What a small binder needs against an HTH araC/xylS-type protein from Paenibacillus

The target is an HTH araC/xylS-type domain-containing protein from Paenibacillus, possibly one domain of it.
Target sequence: MTGQSSLRRSIEQSVVPALSARDRFRLVIRYMEDNMGEKLTRQQLAGLLFLHPSYFNRAFKQVYGMSSIQMLRTLRLRRAVQLLEESDHTLEQIAAACGFGEANYFNKVFKERAGQTPGEYRNRMNLNRSVNE
Starting binder, the first incumbent: SPMTPDEAFRRMDALALKYLAILETGDLSEAEAKEVVAQFEKEKFELQAEWLRENANDDDEDLDDDD

Structure prediction before any mutation:
């Protein structure tokens, strides 16, 4: 269990035989799903495949039609919608759990996608409101 | 046409297998083995840079870095 075993492993980790680019990047998407509540950077995501961030970013977008960061945001929003519908978590708790950090950023990103704030979305769903629109 | 991501990964795999063979068949000191790994990393980086030049980067960024 010598230094040369470690050196060999450092090269071996780059070999993912018989996987397409799409399947390699799917490993990153699975990691996003499992770890979205944490801060995830482009460098960390590229590092999962032992790739330079610039190559990873461009190749990922070419394969999936969106950047890895856009994919992460999409996954986080889907989880947030589930929590808004299925739990009593506060907006702050949802933002933290999904990896948005602060509720202000969560509000911004959610409104950009859904056309309304998370609070407005939840109110429409939970209360079947007669006040509206 | 520009090299595809699948082609780039196949070339990176071949590169790794080449340098693994050198590590396994060479009677290398630890310093020599470190140089082999460094050369692998250099060539892997250069391959990625070559791919980026062929696949012109016009998307400059999703600037939303998820910190």
């Amino acid at each position: 269990m010598t230094g040369q075993s470690s050196l060999r492993r450092s090269i071996e980790q780059s070999v993912v035989p018989a996987l397409s680019a799409r399947d390699r990047f799917r490993l990153v998407i699975r990691y996003m799903e499992d770890n979205m509540g944490e801060k995830l950077t482009r460098q960390q995501l590229a590092g999962l495949l032992f790739l330079h961030p610039s190559y990873f970013n461009r190749a990922f977008k070419q394969v999936y039609g969106m950047s890895s960061i856009q994919m992460l945001r999409t996954l986080r929003l889907r989880r947030a919608v589930q929590l808004l519908e299925e739990s009593d978590h506060t907006l702050e708790q949802i933002a933290a759990a999904c990896g948005f950090g602060e509720a202000n950023y969560f509000n911004k990103v959610f409104k950009e996608r859904a056309g309304q704030t998370p609070g407005e979305y939840r109110n429409r769903m939970n209360l079947n409101r007669s006040v509206n629109e | 046409s520009p090299m595809t991501p699948d082609e780039a990964f196949r070339r990176m795999d071949a590169l790794a297998l080449k340098y693994l063979a050198i590590l396994e068949t060479g009677d290398l000191s630890e310093a020599e083995a470190k140089e082999v790994v460094a050369q692998f990393e250099k060539e892997k980086f250069e391959l990625q840079a070559e791919w980026l030049r062929e696949n012109a980067n016009d998307d400059d960024e999703d600037l939303d870095d998820d910190d």
Every structure here is modelled and every verdict on binding is a prediction drawn from that modelled interface; nothing is measured.

Round 1 makes four edits to the binder at once: A to E at position 16 and E to D at position 24, both in helix 1, L to M at position 52 in helix 2, and D to E at position 59 in a loop. Does the group help?

Result: it is a much poorer predicted binder, and the incumbent stays. A16 only grazes the target's I11, S14 and V15, while E16 packs against I11 and E12 and hydrogen-bonds to S14. D24 keeps the salt bridge to the target's R8. M52 gives up S54 but gains A59, and E59 loses the salt bridge that D59 makes with K61. Binder residues A8, F9 and M12 all lose Y55. One plausible cost is E16 sitting beside the target's E12, since like charges repel, but the four edits can't be separated.

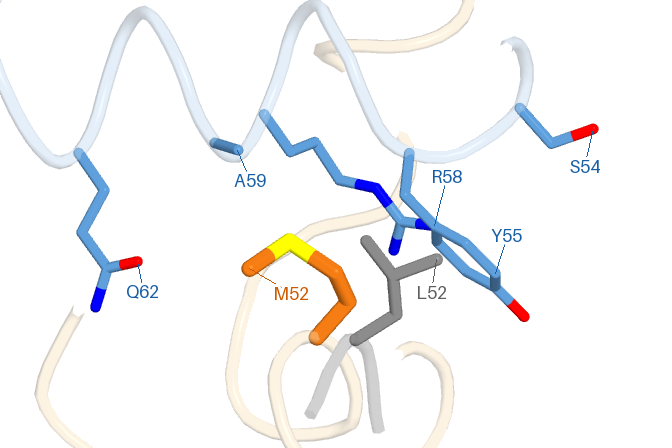
L to M at position 52, with the old side chain gray, the new one orange and the target's S54, Y55, R58, A59 and Q62 blue. Each close-up shows one of several predicted models, with close polar atoms joined by dashes; some don't hold up in repeat predictions, and the text doesn't count them.

Round 2 returns to the incumbent and tries A to F at position 16, L to M at position 20 and E to N at position 24, all in helix 1, with D to E at position 62 in helix 3. What does a large aromatic do at position 16 in this company?

Result: the group is strongly disfavored by the calculation, so the incumbent stands. In the incumbent, L20 packs on the target's R8, I11 and E12, E24 pairs with R8, and D62 makes slight contact with R42. The edited binder has no reliable modelled placement, so its new contacts can't be read. Part of the loss may come from N24, which has no charge to offer R8.

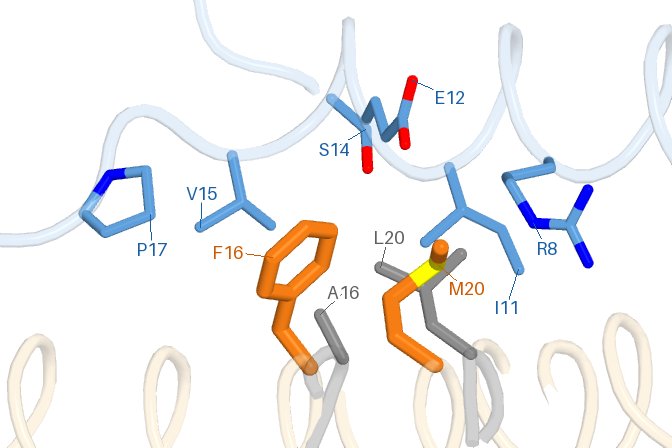
L to M at position 20 and A to F at position 16, near the target's R8, I11, E12, S14, V15 and P17.

Round 3 puts L at position 16 in place of A, L at position 24 in place of E, Y at position 52 in place of L, and Y at position 64, in helix 3, in place of D. Would more greasy and aromatic surface pay?

Result: this one falls far behind in the prediction, and the incumbent is unchanged. L52 packs on the target's S54, Y55 and R58, whereas D64 has no lasting contact to lose. Again the model settles on no trustworthy pose for the edited binder. L24, like N24 before it, can't pair with R8 by charge, which may contribute; the shares of the other edits stay unknown.

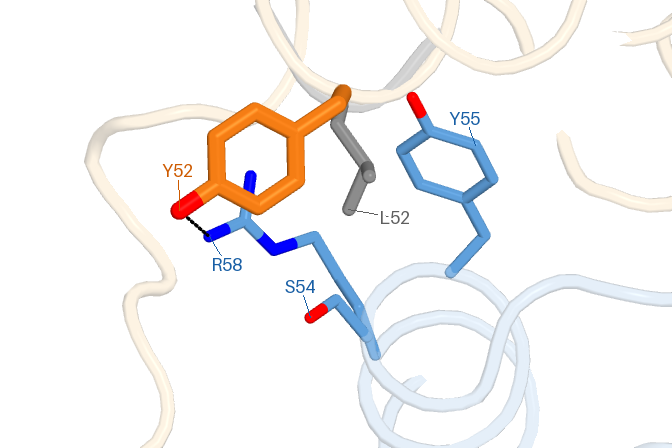
L to Y at position 52, drawn with the target's S54, Y55 and R58.

Round 4 edits one stretch of the binder: Q to F at position 48, L to E at position 52 and N to W at position 55, all in helix 2, plus N to S at position 57 in the loop that follows. Can this stretch take so much change?

Result: a far poorer predicted binder, and the incumbent holds. Q48 hydrogen-bonds to the backbone of the target's H52 and packs on Y55. N55 uses its own backbone to hydrogen-bond to R58, and N57 hardly reaches R58. The new arrangement can't be modelled with confidence. E52 perhaps hurts by putting a charge where a greasy side chain lies against Y55, though no edit is tested alone.

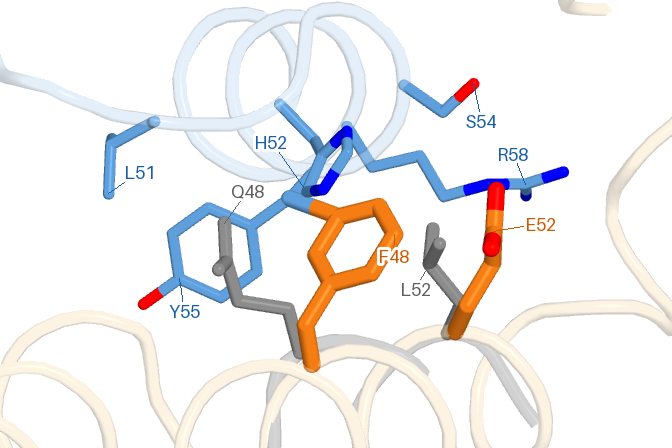
Q to F at position 48 and L to E at position 52, near the target's L51, H52, S54, Y55 and R58.

Round 5 changes M to F at position 12, D to R at position 13 and A to G at position 16, all in helix 1, and S to N at position 29 in a loop. What follows from reversing the charge at position 13?

Result: the calculation ranks the group well below the incumbent, which stays. M12 packs on the target's L51 and Y55, D13 forms a salt bridge with R24, and S29 makes only a passing contact with Q4. No dependable pose emerges after the edits. The likeliest single problem is R13, a positive charge where the incumbent has a negative one facing R24, but M12F and A16G can't be cleared.

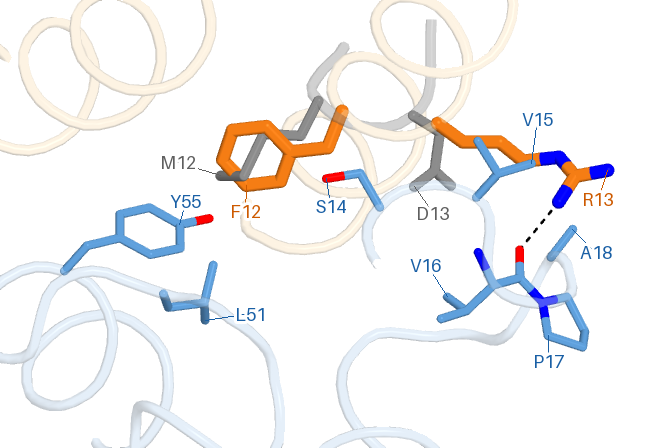
D to R at position 13 and M to F at position 12, with the target's S14, V15, V16, P17, A18, L51 and Y55.

Round 6 tries P to M at position 5 and L to V at position 20 in helix 1, with A to G at position 33 and F to Q at position 40 in helix 2. Is a longer side chain at position 5 enough to carry the set?

Result: the set comes out behind in the prediction, plainly though not drastically, and the incumbent remains. M5 keeps the target's Q62 and V63 and adds A21, F25 and A59. V20 holds the same three neighbors as L20, R8, I11 and E12. G33 retains only a light touch on Q4 and L7, and Q40 keeps I11 but loses S14. Elsewhere, K44 drops its hydrogen bond to S14. Replacing aromatic F40 with a polar side chain may weaken the packing on I11, so extra contacts at position 5 don't guarantee a gain.

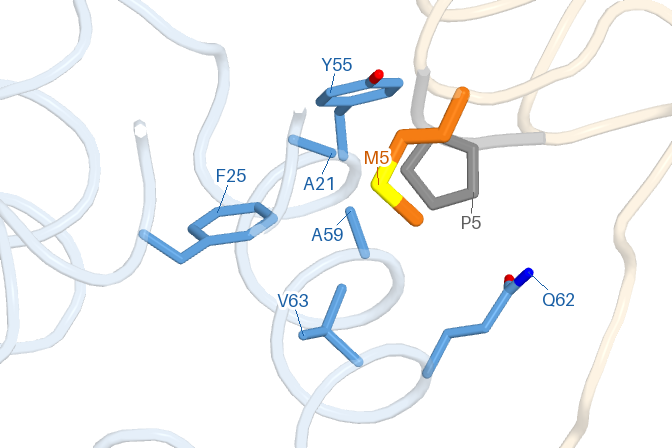
P to M at position 5, with the target's A21, F25, Y55, A59, Q62 and V63.

Round 7 makes a single edit, D to E at position 13. The charge is the same and the side chain is slightly longer; does that matter?

Result: it matters a great deal, for E13 makes a far poorer predicted binder and the incumbent is kept. D13 forms a salt bridge with the target's R24. E13 loses it and packs on V15 and P17 instead. The extra length probably spoils the pairing, which suggests that charge alone isn't enough here.

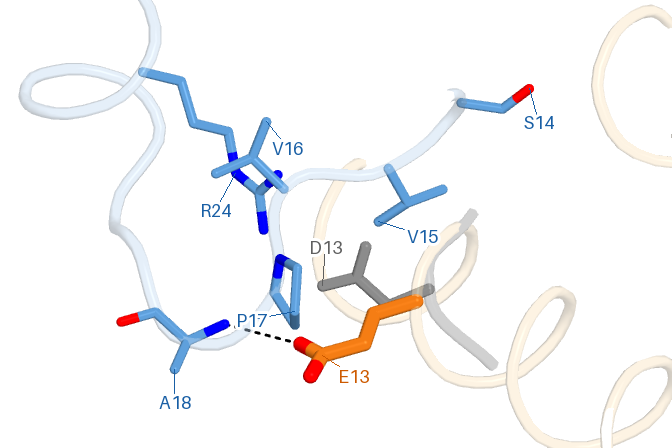
D to E at position 13, among the target's S14, V15, V16, P17, A18 and R24.

Round 8 stays at the same position with D to N. Now the size is nearly the same and the charge is gone. Is shape enough?

Result: no, N13 is heavily disfavored by the calculation, and the incumbent goes on. The salt bridge to the target's R24 needs a charge that N lacks, which is the probable reason. The edited binder has no pose worth reading, so its new contacts stay unknown.

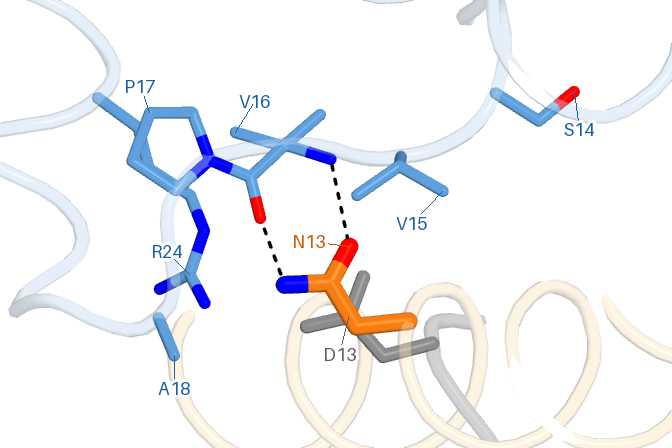
D to N at position 13, among the target's S14, V15, V16, P17, A18 and R24.

Round 9 edits L to V at position 28, in the loop between helices 1 and 2. Does this side chain matter?

Result: hardly, as the two come out level in the prediction, and the incumbent is retained. L28 hydrogen-bonds to the target's Q4 through its own backbone, and V28 does the same. Since the listed contact doesn't involve the side chain, a swap between two greasy residues plausibly changes little.

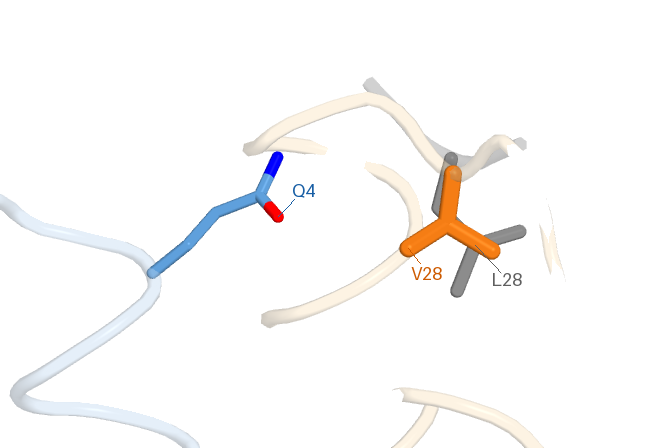
L to V at position 28, beside the target's Q4.

Round 10 edits D to S at position 62, in helix 3. What does losing this negative charge cost?

Result: next to nothing; the prediction puts S62 on a par with the incumbent, which stays. D62 only brushes the target's R42, and S62 has no lasting contact. The salt bridge between binder E24 and target R8 also disappears from this model, without a visible penalty. Position 62 probably lies too far out to count for much.

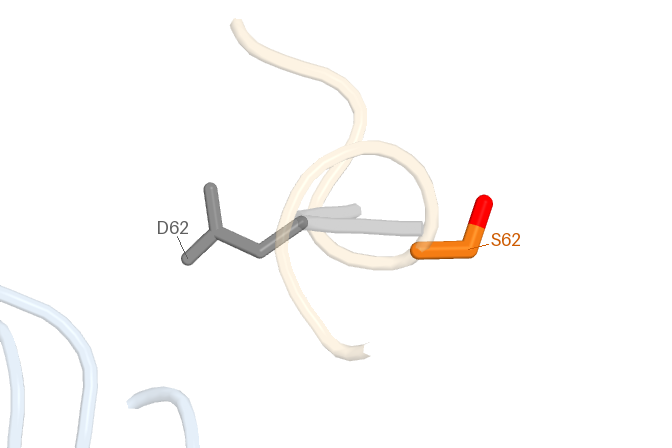
D to S at position 62, with the old binder laid onto the new pose and no target residue close enough to be drawn.

Round 11 edits W to F at position 51, in helix 2. Is the larger aromatic the better one?

Result: F51 is the better predicted binder, and it becomes the new incumbent. W51 packs on the target's Y55, R58, A59 and Q62; F51 keeps the first three and lets Q62 go. Binder N55 now hydrogen-bonds to Q62, while P5 loses its packing there. A smaller aromatic may simply fit better, keeping the main contacts and leaving Q62 to a polar partner.

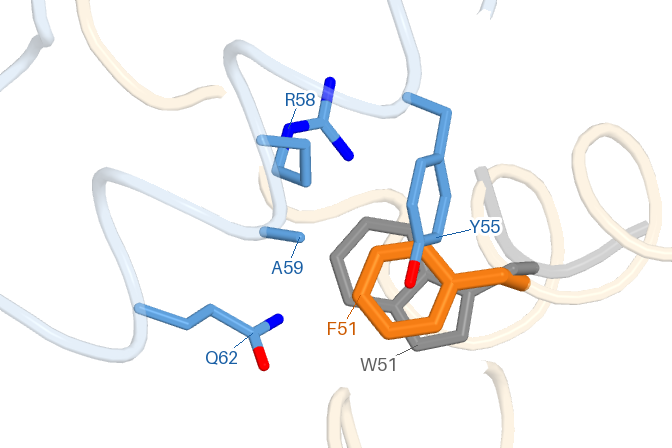
W to F at position 51, with the target's Y55, R58, A59 and Q62.

Round 12 builds on F51 and edits M to Y at position 12, in helix 1. Can an aromatic replace the flexible M?

Result: Y12 trails far behind in the prediction, so the F51 binder stays the incumbent. M12 packs on the target's L51 and Y55, but Y12 leaves both and packs on S14. V37 loses I11, F40 loses S14, and K44 loses its hydrogen bond to S14. Y is bulkier and carries a polar hydroxyl, so it is probably a poor match for the greasy place M12 fills.

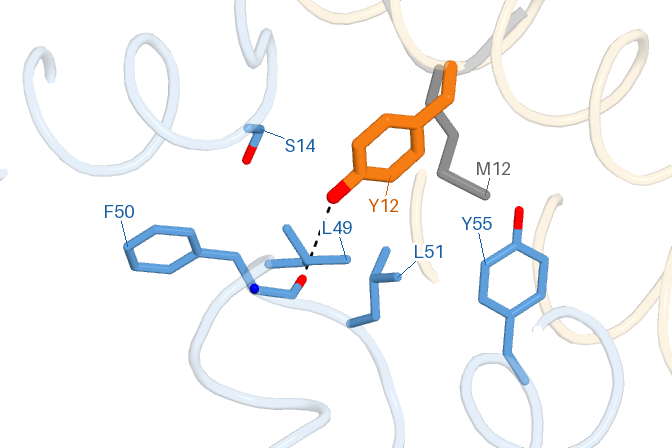
M to Y at position 12, with the target's S14, L49, F50, L51 and Y55.

Round 13 combines E to D at position 24 in helix 1, F to Y at position 45 and A to M at position 49 in helix 2, and D to L at position 64 in helix 3. Do these four add up to a gain?

Result: together they are favored by the calculation, and the new binder takes over as incumbent. In the previous incumbent, E24 only skims the target's R8; D24 makes a salt bridge with it. Y45 stays packed on H52, and M49 joins it there, where A49 has no steady contact. L64 keeps a faint touch on R42 but loses I69. Binder D66 now packs on T41 and hydrogen-bonds to the backbone of R42. The greasy reach of M49 may help, but the credit belongs to the group.

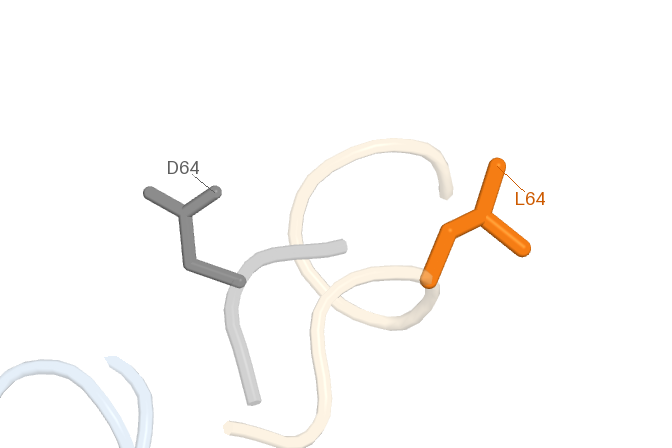
D to L at position 64, with the old binder laid onto the new pose and no target residue close enough to be drawn.

Round 14 edits A to S at position 56, in the loop after helix 2. Does a small polar group change anything?

Result: S56 matches the incumbent in the prediction, and the incumbent is kept. Both A56 and S56 touch the target's R58 only lightly. D66 loses its hydrogen bond to the backbone of R42, apparently at no real cost. Such a small change at a lightly used position probably has little to act on.

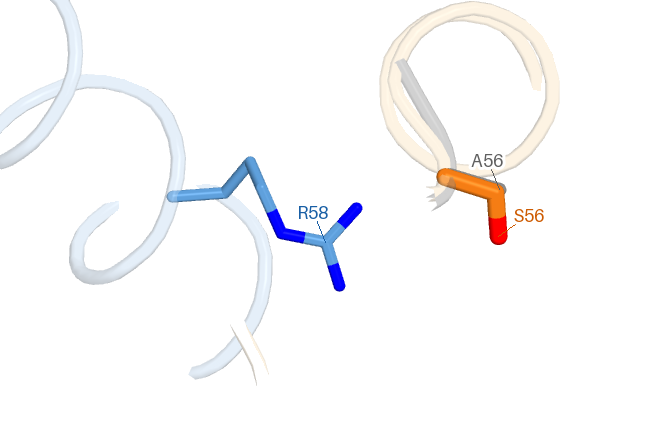
A to S at position 56, beside the target's R58.

Round 15 returns to position 51 and edits F to V. If F improves on W, is smaller still better?

Result: no, V51 is a drastically poorer predicted binder, and F51 remains in the incumbent. F51 packs on the target's Y55, R58 and A59, but V51 holds only Y55. A8 and F9 lose their packing on Y55, and N55 loses its hydrogen bond to Q62. New contacts to R58 from N55 and D58 don't make up for this. V is likely too small, and it lacks the aromatic ring that W and F share.

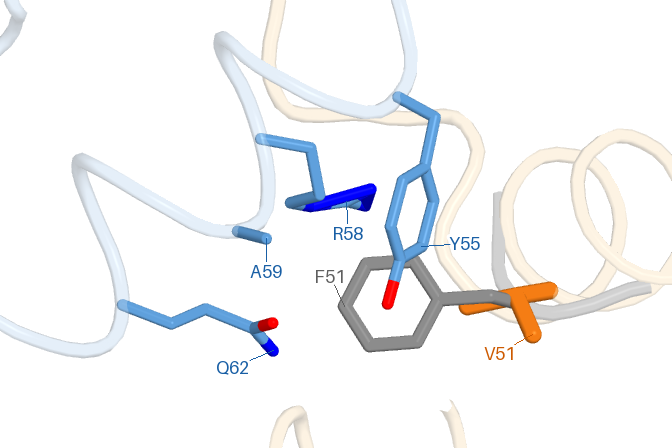
F to V at position 51, with the target's Y55, R58, A59 and Q62.

Round 16 edits E to K at position 30, at the start of helix 2. Does reversing a charge matter here as it might at position 13?

Result: it doesn't, since K30 and the incumbent are predicted to bind about equally well, and the incumbent stays. E30 just touches the target's L7, and K30 just touches Q4 and L7. D66 loses its packing on T41. With so little contact at position 30, the sign of the charge probably matters little.

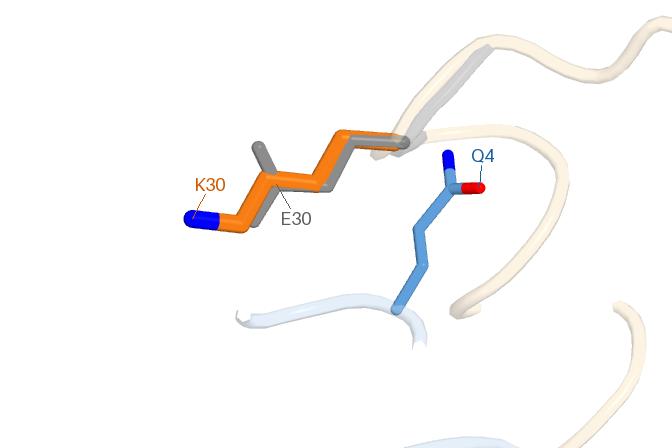
E to K at position 30, beside the target's Q4.

The overall best is therefore the round 13 binder, which carries W51F, E24D, F45Y, A49M and D64L and is a far better predicted binder than the start.
Final binder: SPMTPDEAFRRMDALALKYLAILDTGDLSEAEAKEVVAQFEKEKYELQMEFLRENANDDDEDLLDDD

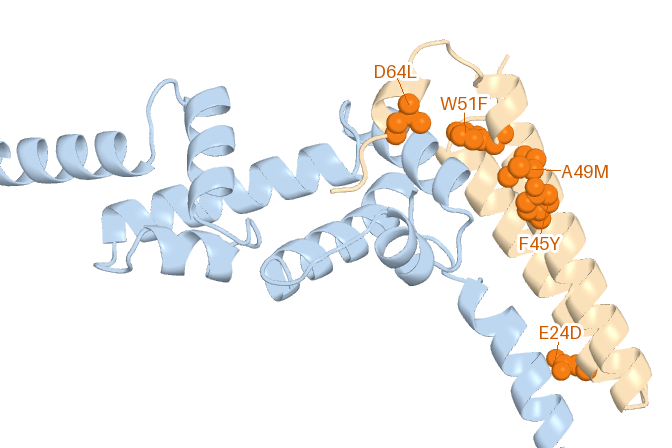
The whole final complex, with the target pale blue, the binder pale orange and the side chains that differ from the start as orange spheres.

What, then, does this target want from a binder? The predictions favor a short acid at position 13, facing the target's R24: D holds, while E and N each fail alone, and R fails within a group. At position 51 they favor an aromatic of moderate size against Y55, R58 and A59, with F ahead of W and V far behind. At position 12 they favor M against L51 and Y55; Y fails alone, and F fails only in company.

Other lessons are less certain because edits came together. L52 looks worth keeping on S54, Y55 and R58, as M, Y and E all appear in losing groups. A small A at position 16 looks safest, since E, F, L and G do too. An acid at position 24 can pair with R8, but D24 appears in both a losing and a winning group, and the E24 salt bridge vanishes once without cost. Y45 and M49 on H52 belong to a favored set, though neither is proven alone. F40, on I11 and S14, is best left aromatic until Q is tested by itself.

Positions 28, 30, 56 and 62 tolerate the single edits tried, so they offer freedom but little predicted gain. What the predictions warn against most clearly is disturbing D13, putting Y in place of M12, or shrinking the aromatic at position 51 to V.